The target is the bacterial large ribosomal subunit protein uL22.

Target sequence: MNIKSTQKFVLTSPRKLREVVFMMGKMSPSEAFEMLGYADKRAAEPLRKVIGSAIGNAINLKLDPENLIFKEIQINEGPRLKRWRAGARGRAKPFKRRMSHIRVVLMTKPEAQSTKPEINSKVQNIKYKTSKKKNG

Starting minibinder sequence: MIIKLLFDGEPLELDLYKNEDNEFVANARTNYEEVTASIPLEGGDWILYFYVEPFYVVIAAEDGRLEIRVYKEGSPGYLEVELSAEEYAEILQ

A model of the two together, with the target as the first chain:
């Protein structure tokens, strides 16, 4: 089961979000949500919100948050917002704010691999296979 | 572009390409599964994070370059691969 949460037009650049995603690494959604609450990066807050929403959606579906993993996170650069700030001697000076679109997909953690790690076995009970691409 | 990695004895093969819908595609294969993840190329920087047992893969495009980090369940640390602008451009052909 896939649980999704999307936040568009986040006023943070993908570059700043990249730093936060790298900090997350292999953390579970619950671990990431907790860590982002005390991270010393402004970009952590909007990502934490999207993750928190995804966890909340899972709880509403009666899923245990401790059984969730990140299936996918997509971050794209959004439109740039033209803004004005005070410049020298009170003049307005144009600048652009970069924005992002964030999508988080959670899934339930696969059962502990009950089948032996059979390299040759085509056990097709693995829920992560989204497509089969044949490579030579 | 095919990248073959080995992390604590576990192989990961990444096939990175652009499809006809103008999406960056990562097809990832391990001893356990094969996963395809993609993200639309709309200009600008982007990040694609996905799971392929036993790995978590992060691909980030910044300033026309790619950085890839691979994390493995049950292992500390990560592998890092950096692709030059030329190598990234090759993927997008």
């Amino acid at each position: 089961m896939n649980i999704k949460s999307t936040q568009k037009f986040v006023l943070t650049s993908p570059r700043k979000l990249r730093e936060v995603v790298f900090m997350m690494g292999k953390m579970s959604p619950s671990e990431a949500f907790e860590m982002l609450g005390y991270a010393d990066k402004r970009a952590a807050e909007p990502l934490r919100k999207v993750i928190g929403s995804a966890i909340g959606n899972a709880i509403n579906l009666k899923l245990d948050p401790e059984n969730l993993i990140f299936k996918e996170i997509q971050i794209n650069e959004g439109p740039r917002l033209k803004r004005w700030r005070a410049g020298a001697r009170g003049r307005a000076k144009p600048f652009k704010r970069r924005m992002s679109h964030i999508r988080v997909v959670l899934m339930t953690k696969p059962e502990a691999q009950s089948t032996k790690p059979e390299i040759n076995s085509k056990v097709q009970n693995i829920k992560y296979k989204t497509s089969k691409k044949k490579n030579g | 572009m095919i990248i073959k990695l080995l992390f604590d004895g576990e192989p990961l093969e990444l096939d990175l390409y652009k499809n006809e819908d103008n999406e960056f595609v990562a097809n990832a294969r391990t001893n356990y599964e094969e996963v395809t993840a993609s993200i639309p190329l709309e200009g600008g920087d982007w990040i694609l994070y996905f799971y392929v047992e036993p790995f978590y893969v992060v691909i980030a495009a910044e300033d026309g370059r790619l950085e890839i980090r691979v994390y493995k369940e049950g292992s500390p640390g990560y592998l890092e691969v950096e692709l030059s602008a030329e190598e990234y451009a090759e993927i997008l052909q």

All structures and binding outcomes here were predicted by computation, and none has been measured.

## Variant 1: Ile47Val/Ala61Glu

With Ile47Val/Ala61Glu in place, predicted binding was about the same as for the starting design, which remained the running best. The shorter valine lost contact with target Leu17 but still lay against Arg18 and Ile75, keeping the backbone hydrogen bond to Ile75. Binder position 61 had no lasting target contact before or after.

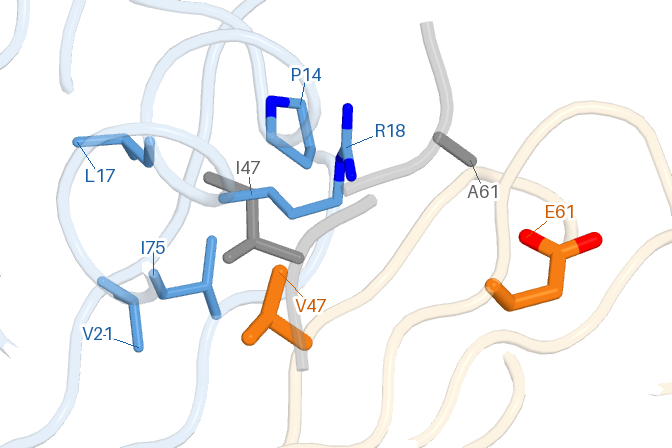
Ile47Val/Ala61Glu is shown with target Leu17, Arg18 and Ile75, with old side chains gray, new ones orange and target residues blue. Here and below, any dashes link polar atoms that lie close in one sampled model; a bond that most other predictions lack is treated as absent in the text.

## Variant 2: Tyr49Asn/Lys72Gln

Compared with the running best, Tyr49Asn/Lys72Gln produced far looser predicted binding and was discarded. Binder Tyr49 had rested against target Val21, Phe70 and Ile73 and hydrogen-bonded to the Gly25 backbone, while the backbone of binder Lys72 had bonded to target Lys26. The variant could not be placed reliably, so loss of the aromatic packing is only a plausible explanation.

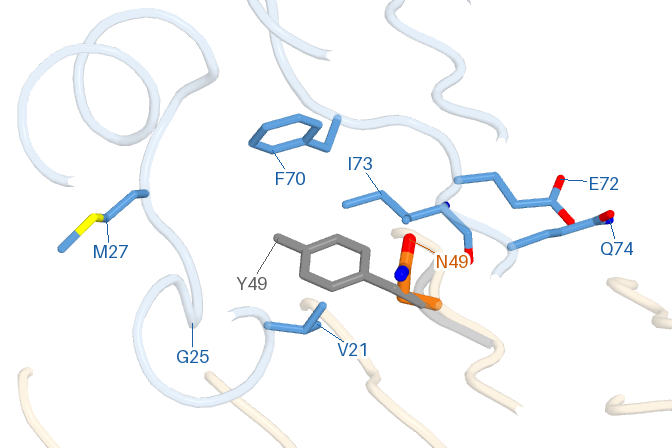
Tyr49Asn is laid onto the earlier design's pose beside target Val21, Gly25, Phe70 and Ile73.

## Variant 3: Tyr17Trp/Glu33Asp/Ile47Val

The Tyr17Trp/Glu33Asp/Ile47Val substitutions enhanced predicted affinity, making this the running best. Binder Val47 again gave up target Leu17 while retaining Arg18 and Ile75. Binder positions 17 and 33 never consistently touched the target, so the contacts do not explain the gain.

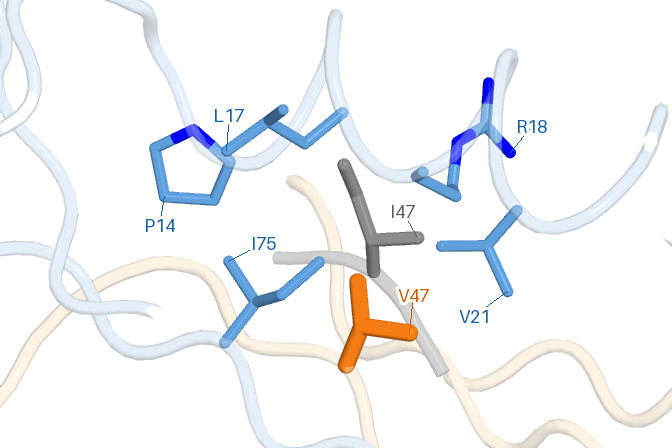
Ile47Val is shown with target Leu17, Arg18 and Ile75.

## Variant 4: Tyr56Glu/Asp63Ser

With Tyr56Glu/Asp63Ser, modelled binding was much weaker than for the running best, and neither mutation was kept. Binder Glu56 still lay against target Lys26, but Ser63 lost the aspartate's salt bridge to target Arg15. The binder shifted, losing hydrogen bonds from its Tyr49 to target Gly25 and from its Lys72 to target Lys26. Either mutation could have been responsible.

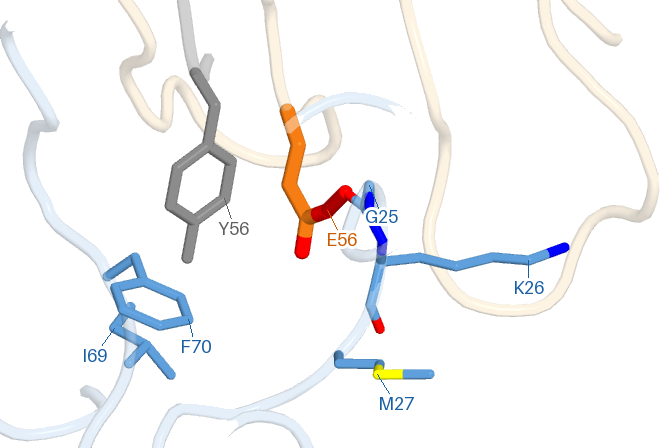
Tyr56Glu is shown with target Gly25, Lys26 and Met27.

## Variant 5: Tyr51Arg/Glu53Gly

Tyr51Arg/Glu53Gly produced far looser computed binding than the running best and was dropped. Binder Arg51 preserved contact with target Ile69 and backbone pairing with Lys71, but lost Met107. Glycine removed the hydrogen bond from binder Glu53 to target Gln113 and may also have made its loop too flexible.

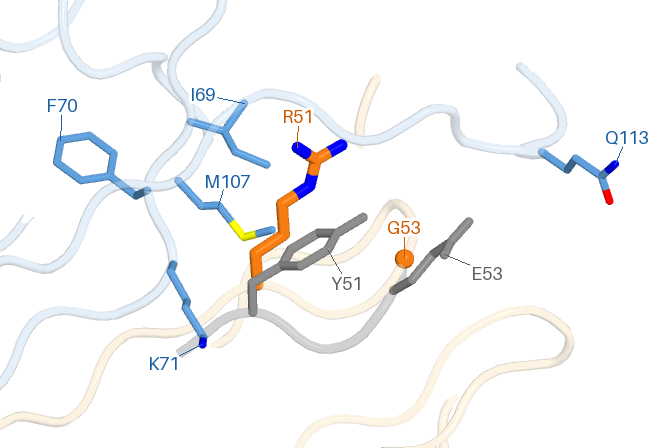
Tyr51Arg/Glu53Gly is shown with target Ile69, Lys71, Met107 and Gln113.

## Variant 6: Ile2Leu/Trp46Phe

The Ile2Leu/Trp46Phe substitutions reduced predicted affinity, leaving the running best unchanged. Binder position 2 lost faint contacts with target Lys129 and Thr130, and the smaller ring at 46 still grazed target Ile75 and Asn76 but no longer Pro14. The binder also moved, breaking its Asp63 salt bridge to target Arg15, so the cost may have been indirect.

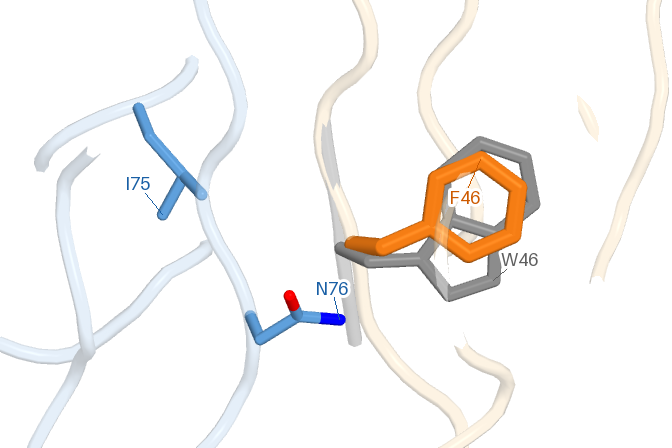
Trp46Phe is shown with target Ile75 and Asn76, with the old binder laid onto the new pose.

## Variant 7: Val47Ala/Leu79Met

With Val47Ala/Leu79Met in place, predicted binding was much weaker than for the running best, and the pair was rejected. Binder Ala47 kept its contacts with target Ile75 but no longer reached Arg18, suggesting that a methyl group is too small here. Binder position 79 also lost contact with target Asn125, which may have contributed.

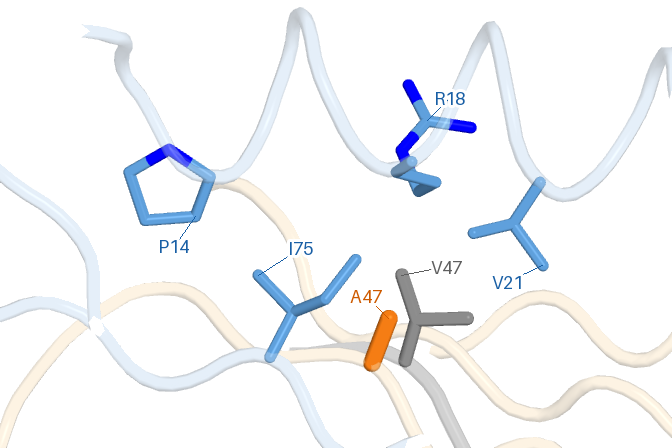
Val47Ala is shown with target Arg18 and Ile75.

## Variant 8: Trp17Tyr/Val47Ile

Trp17Tyr/Val47Ile produced modelled binding roughly equivalent to the running best, so binder Trp17 and Val47 stayed. Isoleucine regained target Leu17, while binder position 17 still had no stable contact. This variant differed from the start only by Glu33Asp, which points to that mutation as the source of the gain in variant 3, although no contact explains it.

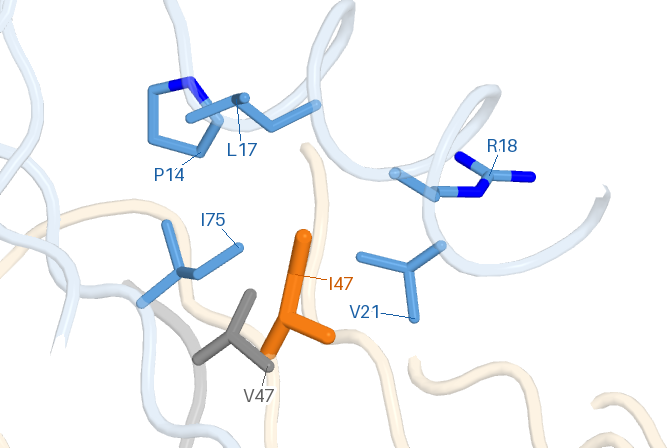
Val47Ile is shown with target Leu17, Arg18 and Ile75.

## Variant 9: Tyr49Trp/Glu73Asp

The Tyr49Trp/Glu73Asp substitutions sharply reduced predicted affinity relative to the running best and were discarded. No dependable model of the complex emerged. Binder Glu73 had made no lasting target contact, so suspicion falls on position 49, where tryptophan may fit poorly among target Val21, Phe70 and Ile73.

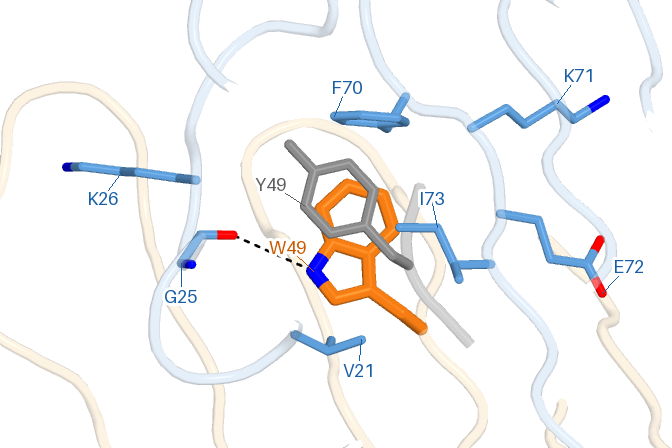
Tyr49Trp is shown with target Val21, Gly25, Phe70 and Ile73.

## Variant 10: Ile2Leu/Glu67Leu

With Ile2Leu/Glu67Leu, computed binding was stronger than for the running best, and both mutations were carried forward. Binder Leu67 gave up the glutamate's salt bridge to target Arg18 but stayed against Phe22, whose aromatic ring may prefer a nonpolar neighbour. Binder position 2 again lost its faint contacts. The pose also changed, and neither mutation was tested alone.

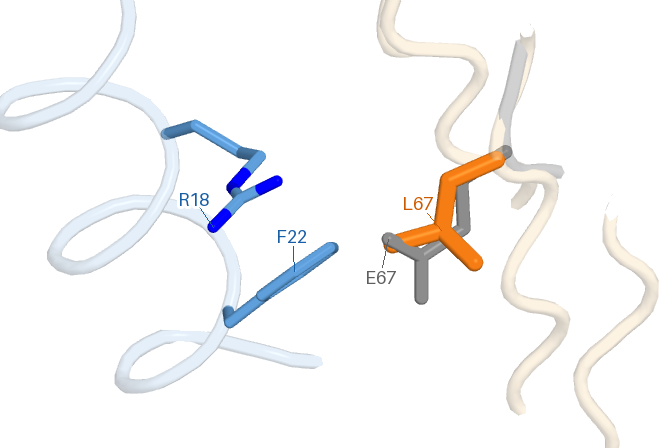
Glu67Leu is shown with target Arg18 and Phe22.

## Variant 11: Tyr32Gln/Glu62Asp/Arg69Val

Compared with the running best, Tyr32Gln/Glu62Asp/Arg69Val produced far looser predicted binding and was dropped. Binder Asp62 still formed salt bridges with target Arg15 and Arg18, binder Val69 still met target Phe22, and binder position 32 had no persistent contact. The binder shifted, but these largely preserved contacts do not explain so large a loss.

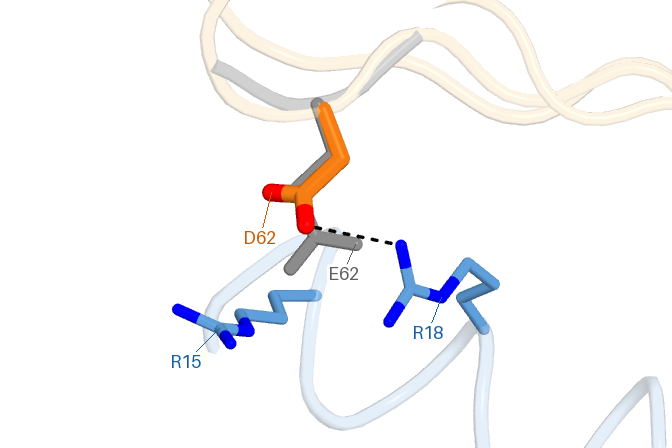
Glu62Asp is shown with target Arg15 and Arg18, with the old binder laid onto the new pose.

## Variant 12: Tyr51Arg/Glu53Leu

The Tyr51Arg/Glu53Leu substitutions enhanced modelled affinity and joined the running best. As in variant 5, binder Arg51 retained target Ile69 and Lys71 and lost Met107. This time, however, binder Glu53 had no stable target bond to lose, and Leu53 made none. The opposite outcomes may reflect leucine restraining the loop more than glycine, or the mutations adopted in between.

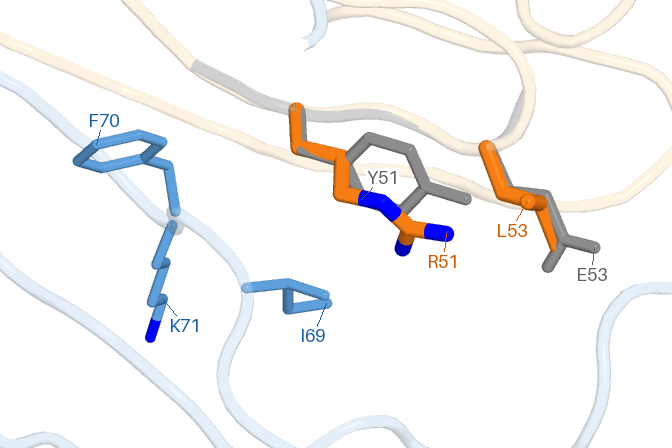
Tyr51Arg/Glu53Leu is shown with target Ile69, Phe70 and Lys71, with the old binder laid onto the new pose.

## Variant 13: Tyr32Gly/Tyr49Arg/Tyr56Val

With Tyr32Gly/Tyr49Arg/Tyr56Val, predicted binding was weaker than for the running best, and none was kept. Binder Arg49 reproduced the tyrosine's contacts and added a hydrogen bond to the target Met27 backbone, while binder Val56 still touched target Lys26. However, binder position 32 stopped brushing target Lys116 and Pro117, and binder Arg51 lost its backbone pairing with target Lys71, which may have outweighed the added bond.

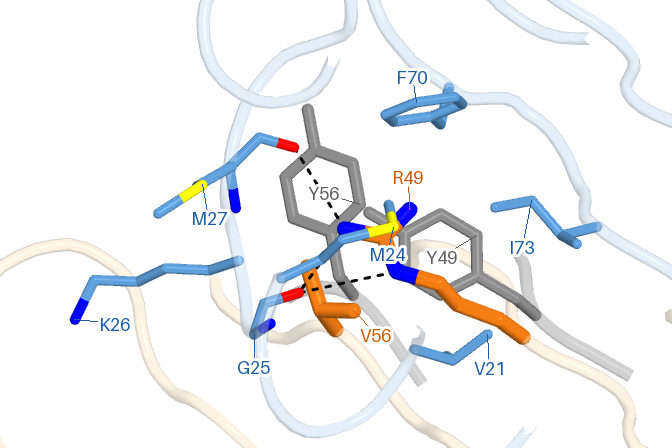
Tyr49Arg/Tyr56Val is shown with target Val21, Gly25, Lys26, Met27 and Phe70.

## Variant 14: Gly44Asp/Tyr71Lys

Gly44Asp/Tyr71Lys produced looser computed binding than the running best and was rejected. Binder Asp44 gained a backbone hydrogen bond to target Glu77 but brought like charges together. Binder Lys71 kept the bond to the target Phe22 backbone and leaned on Phe22 in place of Gly25. Despite added packing elsewhere, backbone bonds from binder Pro40 to target Asn76 and binder Arg51 to target Lys71 disappeared, suggesting poorer strand alignment.

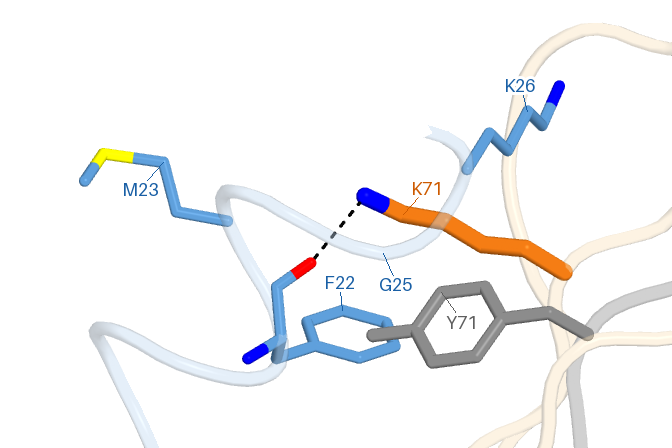
Tyr71Lys is shown with target Phe22, Gly25 and Lys26.

## Variant 15: Trp46Phe/Val47Ile

The Trp46Phe/Val47Ile substitutions reduced predicted affinity, so the running best stood. Binder Ile47 regained target Leu17, while binder position 46 lost its light touch on target Pro14. Variants 1 and 8 had exchanged valine and isoleucine with little effect, and variant 6 had also declined with Trp46Phe, making the smaller ring the likelier cause.

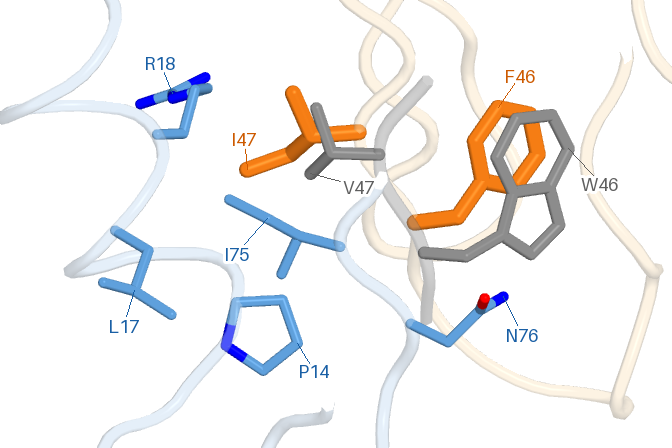
Trp46Phe/Val47Ile is shown with target Pro14, Leu17, Ile75 and Asn76.

## Variant 16: Glu80Tyr/Leu83Asp

With Glu80Tyr/Leu83Asp in place, modelled binding was about the same as for the running best, which was retained. Binder position 80 stopped grazing target Phe22, position 83 lost target Lys129, and binder Leu67 switched from target Phe22 to Arg18. The lost contacts therefore seemed dispensable or compensated.

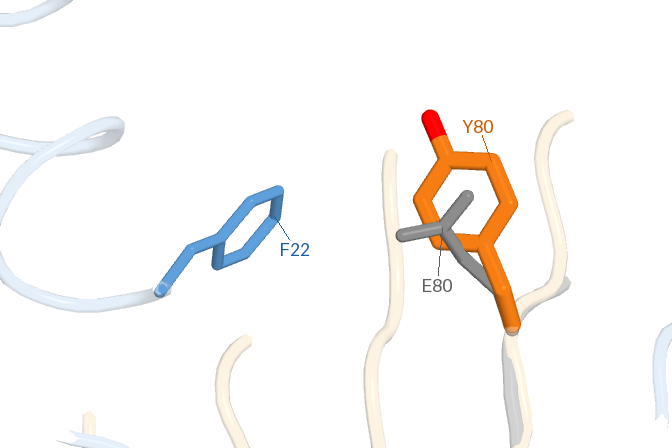
Glu80Tyr is shown with target Phe22, with the old binder laid onto the new pose.

## Variant 17: Leu2Gln/Tyr71Met

Compared with the running best, Leu2Gln/Tyr71Met produced looser predicted binding and was not kept. Binder Met71 still lay against target Gly25 and Lys26 but lacked a donor for the hydrogen bond to the Phe22 backbone, a plausible cost. Binder position 2 also lost a marginal contact with target Tyr128.

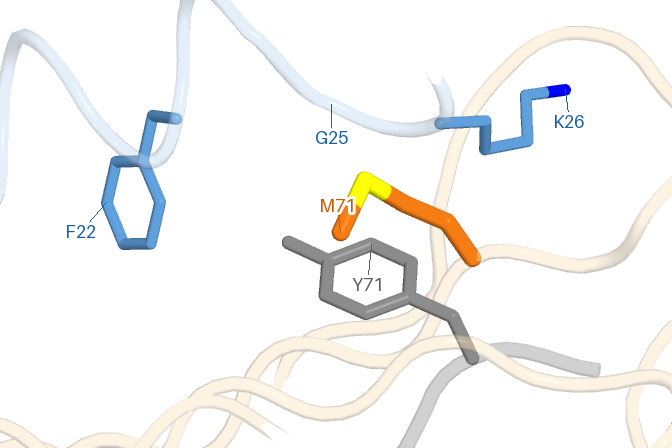
Tyr71Met is shown with target Phe22, Gly25 and Lys26.

## The final design

The overall best was variant 12, carrying Ile2Leu/Tyr17Trp/Glu33Asp/Ile47Val/Tyr51Arg/Glu53Leu/Glu67Leu. It was predicted to bind far better than the start, with a confidently modelled interface.

Final sequence: MLIKLLFDGEPLELDLWKNEDNEFVANARTNYDEVTASIPLEGGDWVLYFRVLPFYVVIAAEDGRLLIRVYKEGSPGYLEVELSAEEYAEILQ

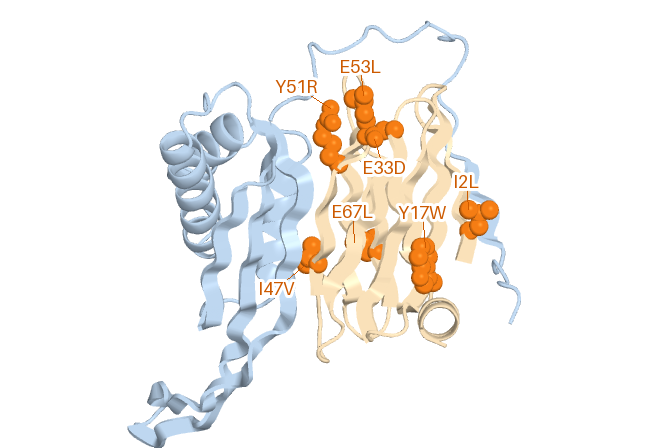
The final complex is shown with the target pale blue, the binder pale orange and side chains that differ from the start as orange spheres.

## What this target wants

The predictions favored a binder strand whose positions 47, 49 and 51 pair with the backbone of target Ile75, Ile73 and Lys71. Along that strand they favored tryptophan at 46, valine or isoleucine at 47 and tyrosine at 49, with arginine at 51 succeeding alongside Leu53. Around target Phe22, Gly25 and Lys26, the preferred binder offered nonpolar Leu67, aromatic Tyr56 and hydrogen-bonding Tyr71. It also kept acidic Glu62 and Asp63 near target Arg15 and Arg18.

Since mutations came in groups, what to avoid is an inference. The predictions disfavored binders that replaced Tyr49, Tyr56 or Tyr71, shrank Trp46, cut Val47 to alanine, shortened Glu62 and Arg69 together, put glycine at 53, or added an acid beside target Glu77.